# Fitting a minibinder to an arthropod glucuronosyltransferase

How does a small protein cover oily side chains while also accommodating the charged groups and backbone around them? Each polar group it shields from water needs a new partner. That is the problem posed by our target, an arthropod galactosylgalactosylxylosylprotein 3-beta-glucuronosyltransferase. All structures and outcomes here are computed rather than measured, and real binding may differ.

The target sequence: MQRLISRKIRLKSVFLHVPALQWIVVEDAPKKSQMVSNFLETSGLTHTHLHQATPQEWKLTDADPRWRKPRGVLQRNSGIRWLRRKFTGVVNPRGVVYFADDDNTYSLELFQEMRDTHKVSVWPVALVGGVLVERPLVGHKGQVSGWLAGWKPDRTFALDMAGFAVNLSLLLNKSDAEFSIKVPRGFQETRFLEQLVMREELEPKADLCTKVYVWHTRTEQPDLKDEERLKRVGKRTDEGIEV

The starting binder, 68 residues forming three helices and a strand: MTPREEEEALLREVDELIDRRPEQVGARAAEYAAEGTDRGAFAAWLIVNEFLRREGFKPALFVFPRRQ

Backbone model:
Amino acid sequence: MQRLISRKIRLKSVFLHVPALQWIVVEDAPKKSQMVSNFLETSGLTHTHLHQATPQEWKLTDADPRWRKPRGVLQRNSGIRWLRRKFTGVVNPRGVVYFADDDNTYSLELFQEMRDTHKVSVWPVALVGGVLVERPLVGHKGQVSGWLAGWKPDRTFALDMAGFAVNLSLLLNKSDAEFSIKVPRGFQETRFLEQLVMREELEPKADLCTKVYVWHTRTEQPDLKDEERLKRVGKRTDEGIEV
Amino acid sequence: MTPREEEEALLREVDELIDRRPEQVGARAAEYAAEGTDRGAFAAWLIVNEFLRREGFKPALFVFPRRQ
């Protein structure tokens, strides 16, 4: 208690109506588990523990590959809704929202860079979508001009959930922006981001998207079939990229 | 140690902590958060996120202070 109080006092000048760190953990369950509650309480970190069950007809089965069906839609929306309630009446709260997922490897650089997000930051993501690196293409003026992706690169935002962070005030100001279970698999990011930002407003990170700070696979060998297809026509998704 | 090597050592520490001393995971995250550095905040975030991932818990939203 005393040590946490001293830390808060020392960080007072950076608390402008947004906690320094807020962990919003949403279980896909009809009830919150005691194990998770105990873990979060023991951590002493500022957190919010929510639950939101997925109706049975929308759940992934044991036979479904995790990456092929939309997951966490209702849970992410529950967290967004909590944020809107938390900041009711707060003008321009300072913060950045990032949607963590269970099969990613993160770096300190990603964590540090996401905190410099004025609207929406974007990063390359390695080992996703059947390629070595799925990434924003950055034009000579430093703007996002398109996408390198193995699957449907003509989507408005052809990037993975791990590849973007959203300014908190932007998310709150676009009060209808949420994910939707009715949106086709693979288009969740596009439909969400279309409600927030134009492609020209994206903020390419990782040195104009030339470095990898997040990897979509921790424990499984990646599927590279689309990389192999691109290779046969003389293309590599990792060309000029520090991985 | 380079910054990259320090990050990899931290990731190994987190993996070992969760595997060998799961009852200490929350307290260790709190120690890191209390450092008041970007590295400490990242370590705490990594510990929490990795523990939840291993318990099959997803998804999570994180709100971080925006820099000036």
């Amino acid at each position: 208690m005393q040590r946490l109080i001293s830390r808060k006092i020392r960080l007072k000048s950076v608390f402008l109506h947004v906690p320094a760190l807020q962990w919003i953990v949403v279980e896909d369950a009809p009830k919150k588990s005691q194990m998770v509650s105990n873990f979060l309480e023991t951590s002493g970190l500022t957190h919010t523990h929510l639950h939101q069950a997925t109706p049975q007809e929308w759940k992934l089965t044991d036979a479904d590959p995790r990456w092929r069906k939309p997951r966490g839609v209702l849970q992410r929306n529950s967290g967004i809704r909590w944020l809107r309630r938390k900041f009711t009446g707060v003008v321009n709260p300072r913060g950045v929202v990032y949607f963590a997922d269970d099969d990613n490897t993160y770096s300190l650089e990603l964590f540090q860079e996401m905190r410099d997000t004025h609207k929406v930051s974007v990063w390359p993501v390695a080992l996703v979508g059947g390629v070595l690196v799925e990434r924003p293409l950055v034009g000579h003026k430093g703007q996002v001009s398109g996408w390198l992706a193995g699957w449907k690169p003509d989507r408005t935002f052809a990037l993975d959930m791990a590849g973007f962070a959203v300014n908190l005030s932007l998310l709150l100001n676009k009060s209808d922006a949420e994910f939707s279970i009715k949106v086709p698999r693979g288009f969740q990011e596009t439909r969400f981001l279309e409600q927030l930002v134009m492609r020209e407003e994206l903020e390419p990170k990782a040195d104009l998207c030339t470095k990898v700070y997040v990897w979509h696979t921790r424990t499984e060998q990646p599927d590279l079939k689309d990389e192999e297809r691109l290779k046969r026509v003389g293309k590599r998704t990792d060309e000029g990229i520090e991985v | 140690m380079t910054p990259r090597e320090e990050e990899e050592a931290l990731l190994r520490e987190v993996d070992e902590l969760i595997d060998r001393r799961p009852e200490q995971v929350g307290a260790r995250a709190a120690e890191y958060a209390a450092e008041g550095t970007d590295r400490g905040a990242f370590a705490a975030w990594l510990i929490v996120n990795e523990f939840l991932r291993r318990e099959g818990f997803k998804p999570a939203l994180f709100v971080f202070p925006r820099r000036q």

Each mutant is made from the running best, initially this starting design, and compared with it.

## The helices and the strand

Binder Asp38 forms a salt bridge with target Arg115, Val48 touches target Trp23 and Phe39, and Phe62 rests on target Trp23 and Ala100. How do Asp38 to Trp, Val48 to Phe and Phe62 to Glu affect recognition?

Predicted recognition suffers, and the mutant cannot be placed reliably. Losing a salt bridge, crowding a contact or burying a charge could each contribute.

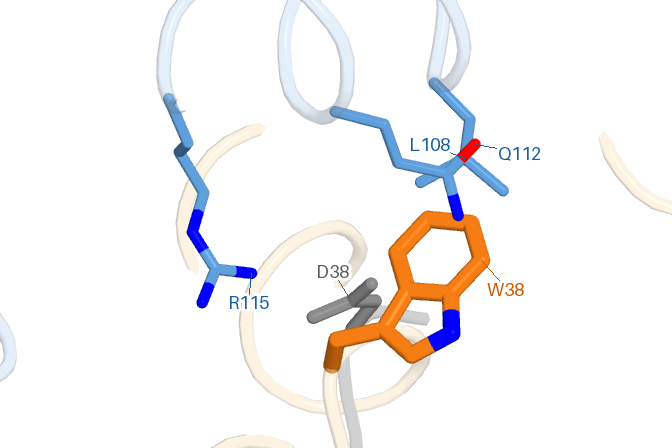
Asp38 to Trp, overlaid on the earlier pose near target Leu108, Gln112 and Arg115, with the old side chain gray, the new one orange and target residues blue. Only one of the repeated predictions is pictured each time, with dashes for its possible hydrogen bonds; some don't hold up in repeat predictions, and the text doesn't count them.

Binder Glu35 has no steady contact, and Ala44 only grazes target Trp23 and Leu45. Is combining Glu35 to Asp and Ala44 to Tyr with Phe62 to Glu bad news?

Yes, predicted binding suffers, again without a trustworthy pose. Both mutants put a carboxylate where a ring met target Trp23, a plausible cause that neither isolates.

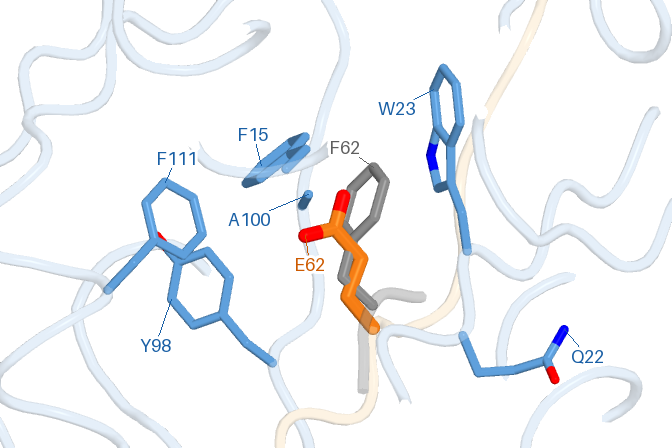
Phe62 to Glu, with target Trp23, Tyr98, Ala100 and Phe111.

Binder Ala29 and Ala34 lack steady partners, while Arg67 lies against target Gln112 and Arg115. With Ala29 to Val, Ala34 to Tyr and Arg67 to Asn, does binding go down?

Yes, it is predicted to drop. The placement is too uncertain for contacts to explain why.

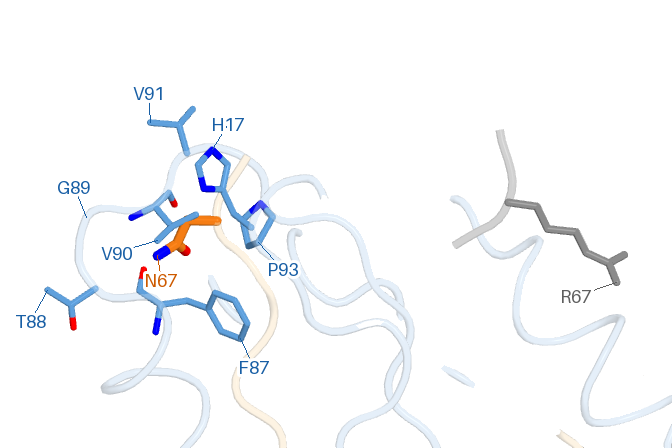
Arg67 to Asn, overlaid on the earlier pose, with target His17, Phe87 and Val90.

Binder Phe42 nestles among target Tyr106, Ser107, Leu108 and Phe111. In the loop, Lys58 pairs with target Asp102, and Pro59 makes a backbone hydrogen bond with target Val26. What do Phe42 to Ser, Lys58 to Asn and Pro59 to Met do to recognition?

It weakens in the prediction, leaving no dependable pose. Giving up a ring, a charge and proline's rigidity together may be too costly.

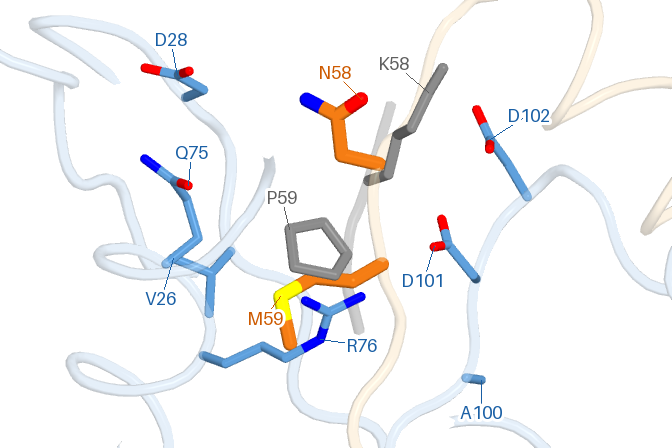
Pro59 to Met and Lys58 to Asn, with target Val26, Gln75, Arg76 and Asp102.

Binder Gly26 brushes target Phe39, which Val48 also contacts, and Pro59 lies against target Gly72, Gln75 and Arg76. Do Gly26 to Val, Val48 to Phe and Pro59 to Asp spell trouble?

Yes, computed binding suffers, and no clear arrangement emerges. Crowding around target Phe39 is one possibility, a looser loop another.

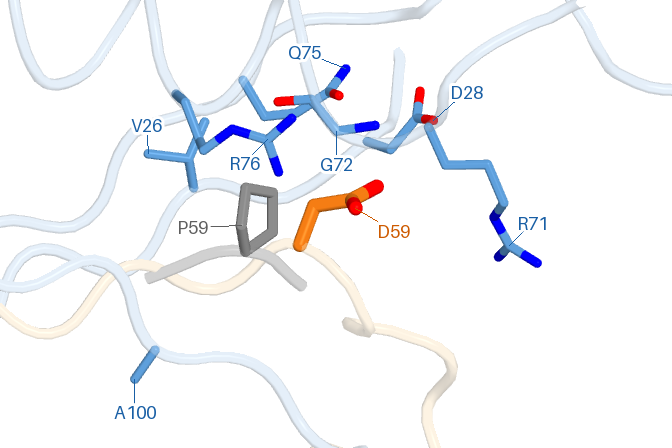
Pro59 to Asp, with target Val26, Gly72, Gln75 and Arg76.

Binder Phe42 covers the patch around target Leu108, Phe57 touches target Glu27, and Arg66 hydrogen-bonds to target His118. Do Phe42 to Leu, Phe57 to Ile and Arg66 to Lys lower binding?

Yes, predicted binding falls, and the pose is unresolved. These replacements preserve hydrophobicity or charge, suggesting that shape matters too. The starting design remains the running best.

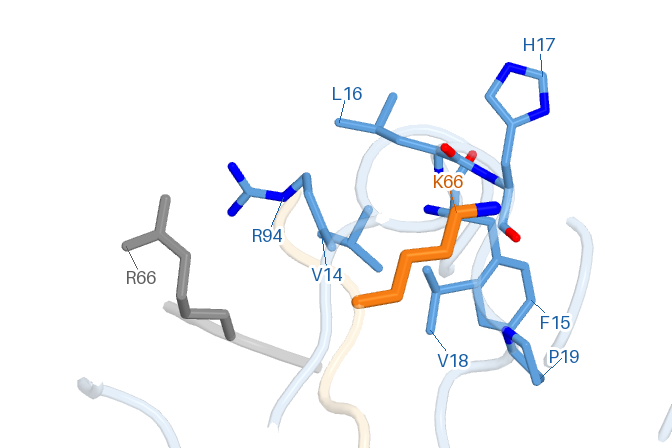
Arg66 to Lys, overlaid on the earlier pose, with target His17, Pro19 and Arg94.

## The first helix and its neighbours

Binder Glu7 touches target Ser107 and Leu108, hydrogen-bonding to the latter's backbone, close to target Glu109. How does Glu7 to Thr change recognition?

Predicted recognition improves greatly, and this mutant becomes the running best. Thr7 settles against target Thr105, and binder Pro3 reaches target Glu109 and Tyr213. A short, neutral side chain probably seats the helix better. Reduced repulsion may help, although binder Glu6 now approaches the same target glutamate.

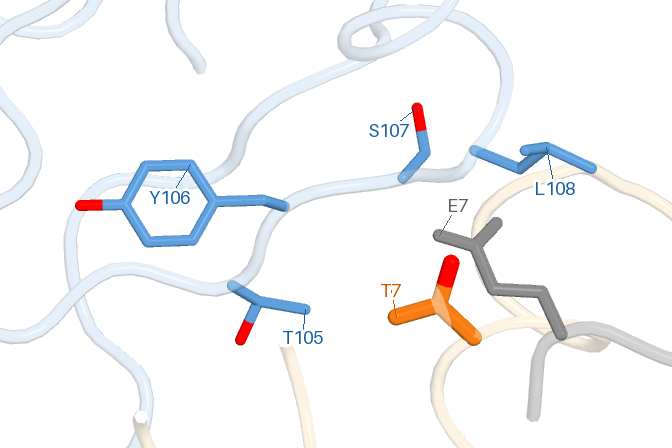
Glu7 to Thr, with the old binder overlaid on the new pose beside target Thr105, Ser107 and Leu108.

Binder Asp15 and Glu50 both form salt bridges with target Arg218, while Phe42 spans target Tyr106, Ser107, Leu108 and Phe111. Are Asp15 to Val, Phe42 to Ile and Glu50 to Arg bad news?

Yes, modelled binding suffers, and the binder shifts. Val15 has no steady partner, Ile42 keeps only target Leu108 and Phe111, and Arg50 pairs with target Asp103. That new bridge apparently cannot repay the losses.

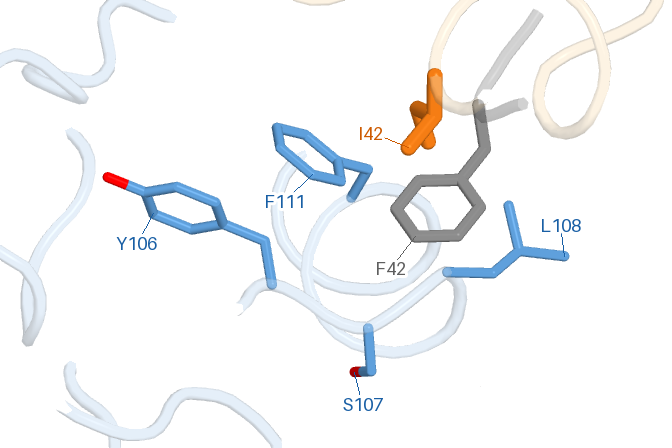
Phe42 to Ile, with target Tyr106, Ser107, Leu108 and Phe111.

## The strand, tail and adjoining helices

Binder Phe62 now touches target Leu21, Trp23 and Ala100, Val63 meets target Leu83 and Gly95, and Arg67 lies along target Arg115. With Phe62 to Trp, Val63 to Arg and Arg67 to Val, does binding go down?

Yes, it drops sharply in the prediction, with no credible placement. The strand's hydrophobic surroundings may reject the larger ring, the charge or both.

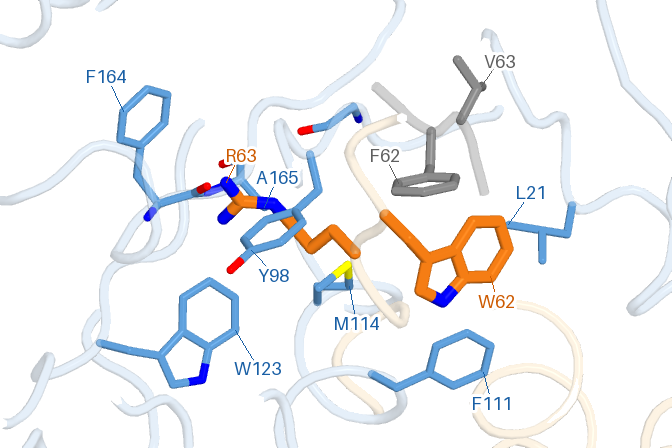
Phe62 to Trp and Val63 to Arg, overlaid on the earlier pose, with target Leu21, Val97, Tyr98 and Phe111.

Binder Ala41 touches target Phe111, Arg53 sits near the likewise positive target Arg218, and Leu61 contacts target Ile24, Gly79 and Phe99. What happens to recognition with Ala41 to Arg, Arg53 to Lys and Leu61 to Ile?

It is predicted to improve, and all three carry forward. Lys53 forms a salt bridge with target Asp103 and hydrogen-bonds to the backbone of target Asn104. Arg41 only skims the surface, while Ile61 meets target Arg76 and Phe99. Trading repulsion for attraction could explain the gain, but the lysine is not tested alone.

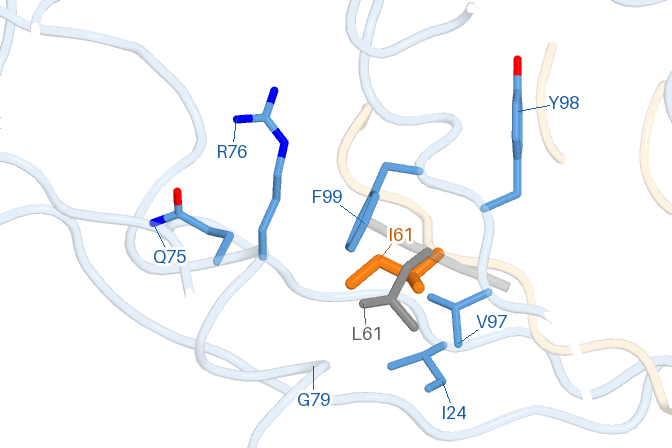
Leu61 to Ile, with target Ile24, Arg76, Gly79 and Phe99.

Binder Asp15 pairs with target Arg218, Gly26 grazes target Phe39, and Arg67 shares a backbone hydrogen bond with target Arg115. Do Asp15 to Trp, Gly26 to Thr and Arg67 to Tyr hurt?

No, predicted binding is about the same, and the running best stays. Trp15 loses the bridge, Thr26 rests on target Phe39, and Tyr67 keeps the backbone bond while reaching target Asp116. Gains and losses may cancel.

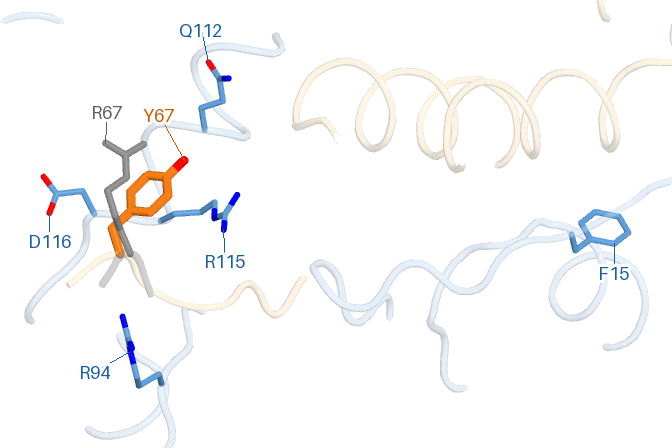
Arg67 to Tyr, with target Gln112, Arg115 and Asp116.

## Around target Thr105 and along the strand

Binder Leu11 leans on target Arg218, whereas Glu35 and Ala43 make no lasting contact. How do Leu11 to Tyr, Glu35 to Trp and Ala43 to Lys affect recognition?

Computed recognition improves, giving a new running best. Tyr11 touches target Thr105 and Arg218 and hydrogen-bonds to the backbone of target Tyr106, which leucine's side chain cannot do. Trp35 and Lys43 find no steady partners, so tyrosine is the likeliest contributor, though indirect effects remain possible.

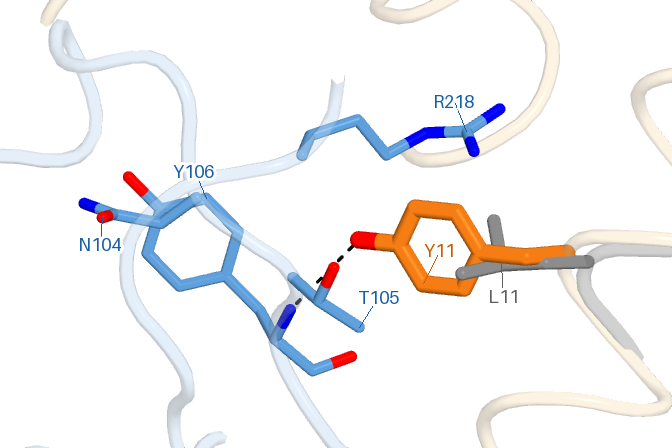
Leu11 to Tyr, with target Thr105, Tyr106 and Arg218.

In this design, binder Ile61 touches only target Phe99. Does Ile61 to Leu reduce binding?

No, predicted binding holds steady, and Ile61 stays. Leu61 adds contacts with target Ile24 and Gly79, including a backbone hydrogen bond to the former. The site seems to accept either isomer, so extra contacts need not mean a better design.

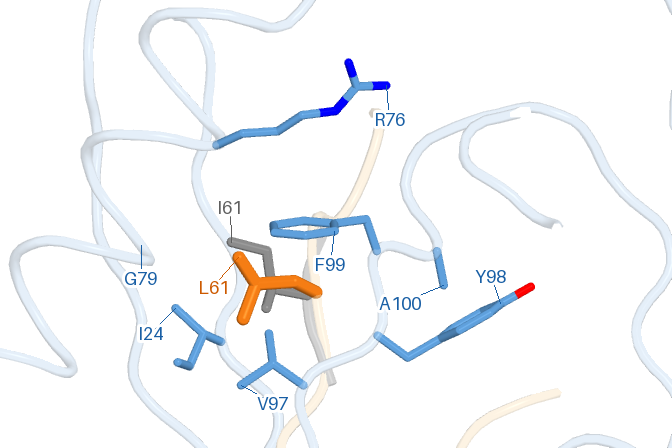
Ile61 to Leu, with target Ile24, Gly79 and Phe99.

Binder Tyr11 bonds to target Tyr106, Asp38 pairs with target Arg115, and Asn49 touches target Trp23. Are Tyr11 to Leu, Asp38 to Asn and Asn49 to Thr bad news?

Yes, predicted binding suffers badly. Leu11 keeps only target Arg218, Asn38 loses the salt bridge, and Thr49 still meets target Trp23. Binder Lys53 also parts from target Asp103. The lost polar links probably share the blame.

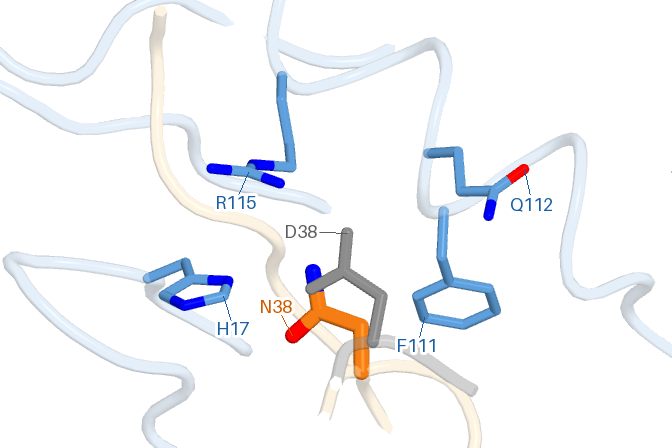
Asp38 to Asn, with target Phe111, Gln112 and Arg115.

Binder Phe64 sits among target Leu21, Phe111, Met114 and Arg115, with Ile61 against target Phe99. With Ile61 to Leu and Phe64 to Met, does binding go down?

No, it is predicted to rise, and both join the running best. Met64 keeps the same neighbours, while Leu61 regains target Ile24 and Gly79. Since leucine alone is neutral, the gain points to methionine, perhaps in concert with it. A flexible chain may fit this pocket better than a rigid ring.

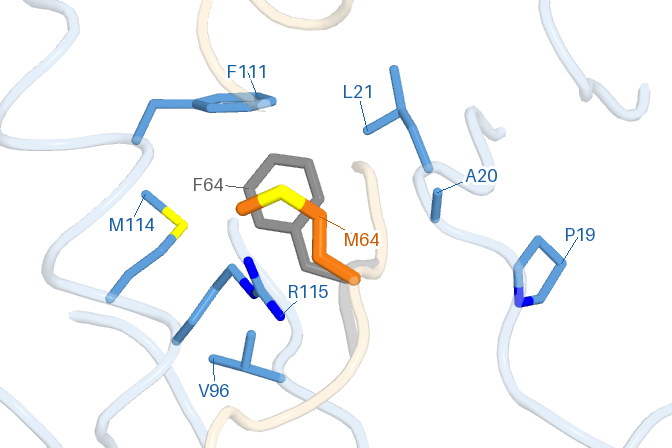
Phe64 to Met, with target Leu21, Phe111, Met114 and Arg115.

Binder Ala60 makes backbone hydrogen bonds with target Ile24 and Ala100, Met64 fills that pocket, and Gln68 bonds to target Arg94 and His118. What do Ala60 to Asp, Met64 to Ser and Gln68 to Ser do to recognition?

Predicted recognition suffers. The binder shifts, and all three positions lose steady contact. Plausibly, the strand needs nonpolar side chains to hold its backbone in register.

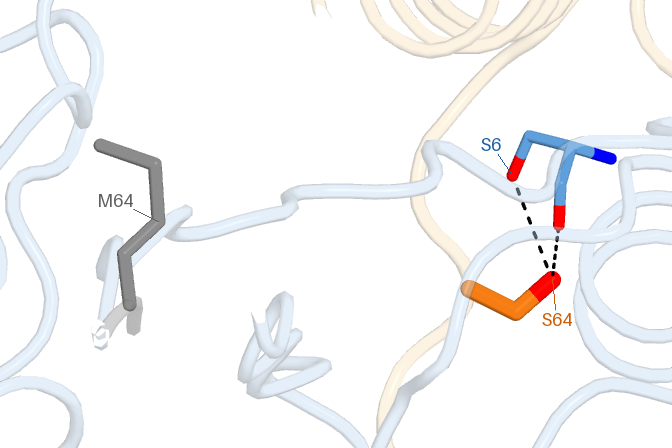
Met64 to Ser, with the old binder overlaid on the new pose and target Ser6 shown.

## The helices facing target Tyr106

Binder Tyr11 and Phe42 both contact target Tyr106, while Arg41 now rests on target Ala20 and Phe111. Do Tyr11 to Glu, Arg41 to Phe and Phe42 to His do harm?

Yes, modelled binding suffers. Glu11 hydrogen-bonds to target Thr105 but leaves target Arg218, Phe41 keeps only target Ala20, and His42 bonds to the backbone of target Tyr106 and Leu108. Binder Asp15 and Glu50 lose their salt bridges, and the new hydrogen bonds apparently cannot compensate.

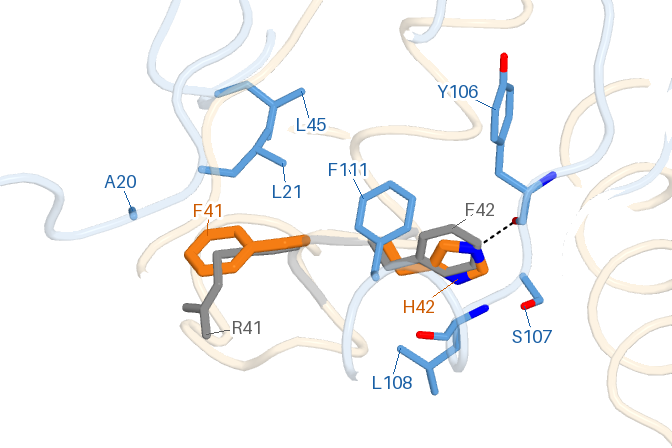
Phe42 to His and Arg41 to Phe, with target Ala20, Tyr106, Leu108 and Phe111.

Binder Tyr11 links target Thr105, Tyr106 and Arg218. Does Tyr11 to Ala alone lower binding?

Yes, predicted binding drops steeply. Ala11 holds no steady contact, and binder Lys53 loses target Asp103. This isolates the tyrosine side chain's importance, probably as both a packing surface and a hydrogen-bond partner.

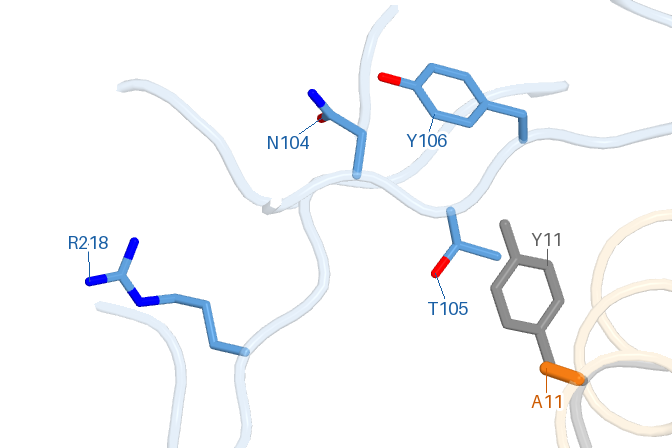
Tyr11 to Ala, with target Thr105, Tyr106 and Arg218.

## The whole interface

The overall best is the mutant that introduces Met64, predicted to bind far better than the start. It carries Glu7 to Thr, Leu11 to Tyr, Glu35 to Trp, Ala41 to Arg, Ala43 to Lys, Arg53 to Lys and Phe64 to Met, with Leu61 restored.

Its sequence: MTPREETEALYREVDELIDRRPEQVGARAAEYAAWGTDRGRFKAWLIVNEFLKREGFKPALFVMPRRQ

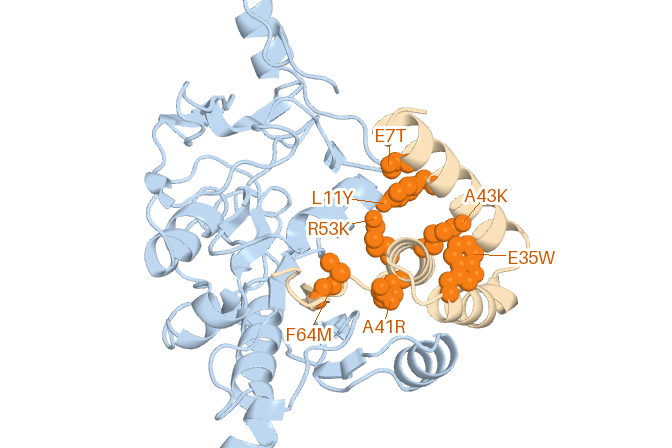
The final complex, with the target pale blue, the binder pale orange and side chains that differ from the start as orange spheres.

What does this target want? On the binder's first helix, the predictions favor small, neutral threonine at 7 and tyrosine at 11, reaching the backbone of target Tyr106. Along the strand, they favor backbone pairing supported by nonpolar side chains: leucine or isoleucine at 61 and methionine at 64.

Evidence from combined replacements is less direct. It supports keeping binder Ala60, Phe62 and Val63 on the strand, Phe42 against target Leu108 and Phe111, and complementary charges: binder Asp38 for target Arg115, Glu50 for target Arg218 and Lys53 for target Asp103. Binder Trp45 and Leu52 also cover target Trp23, but are never varied.

The predictions argue against glutamate at 7, trimming Tyr11, and combinations that put charge on the strand or trade away hydrophobic packing and salt bridges together.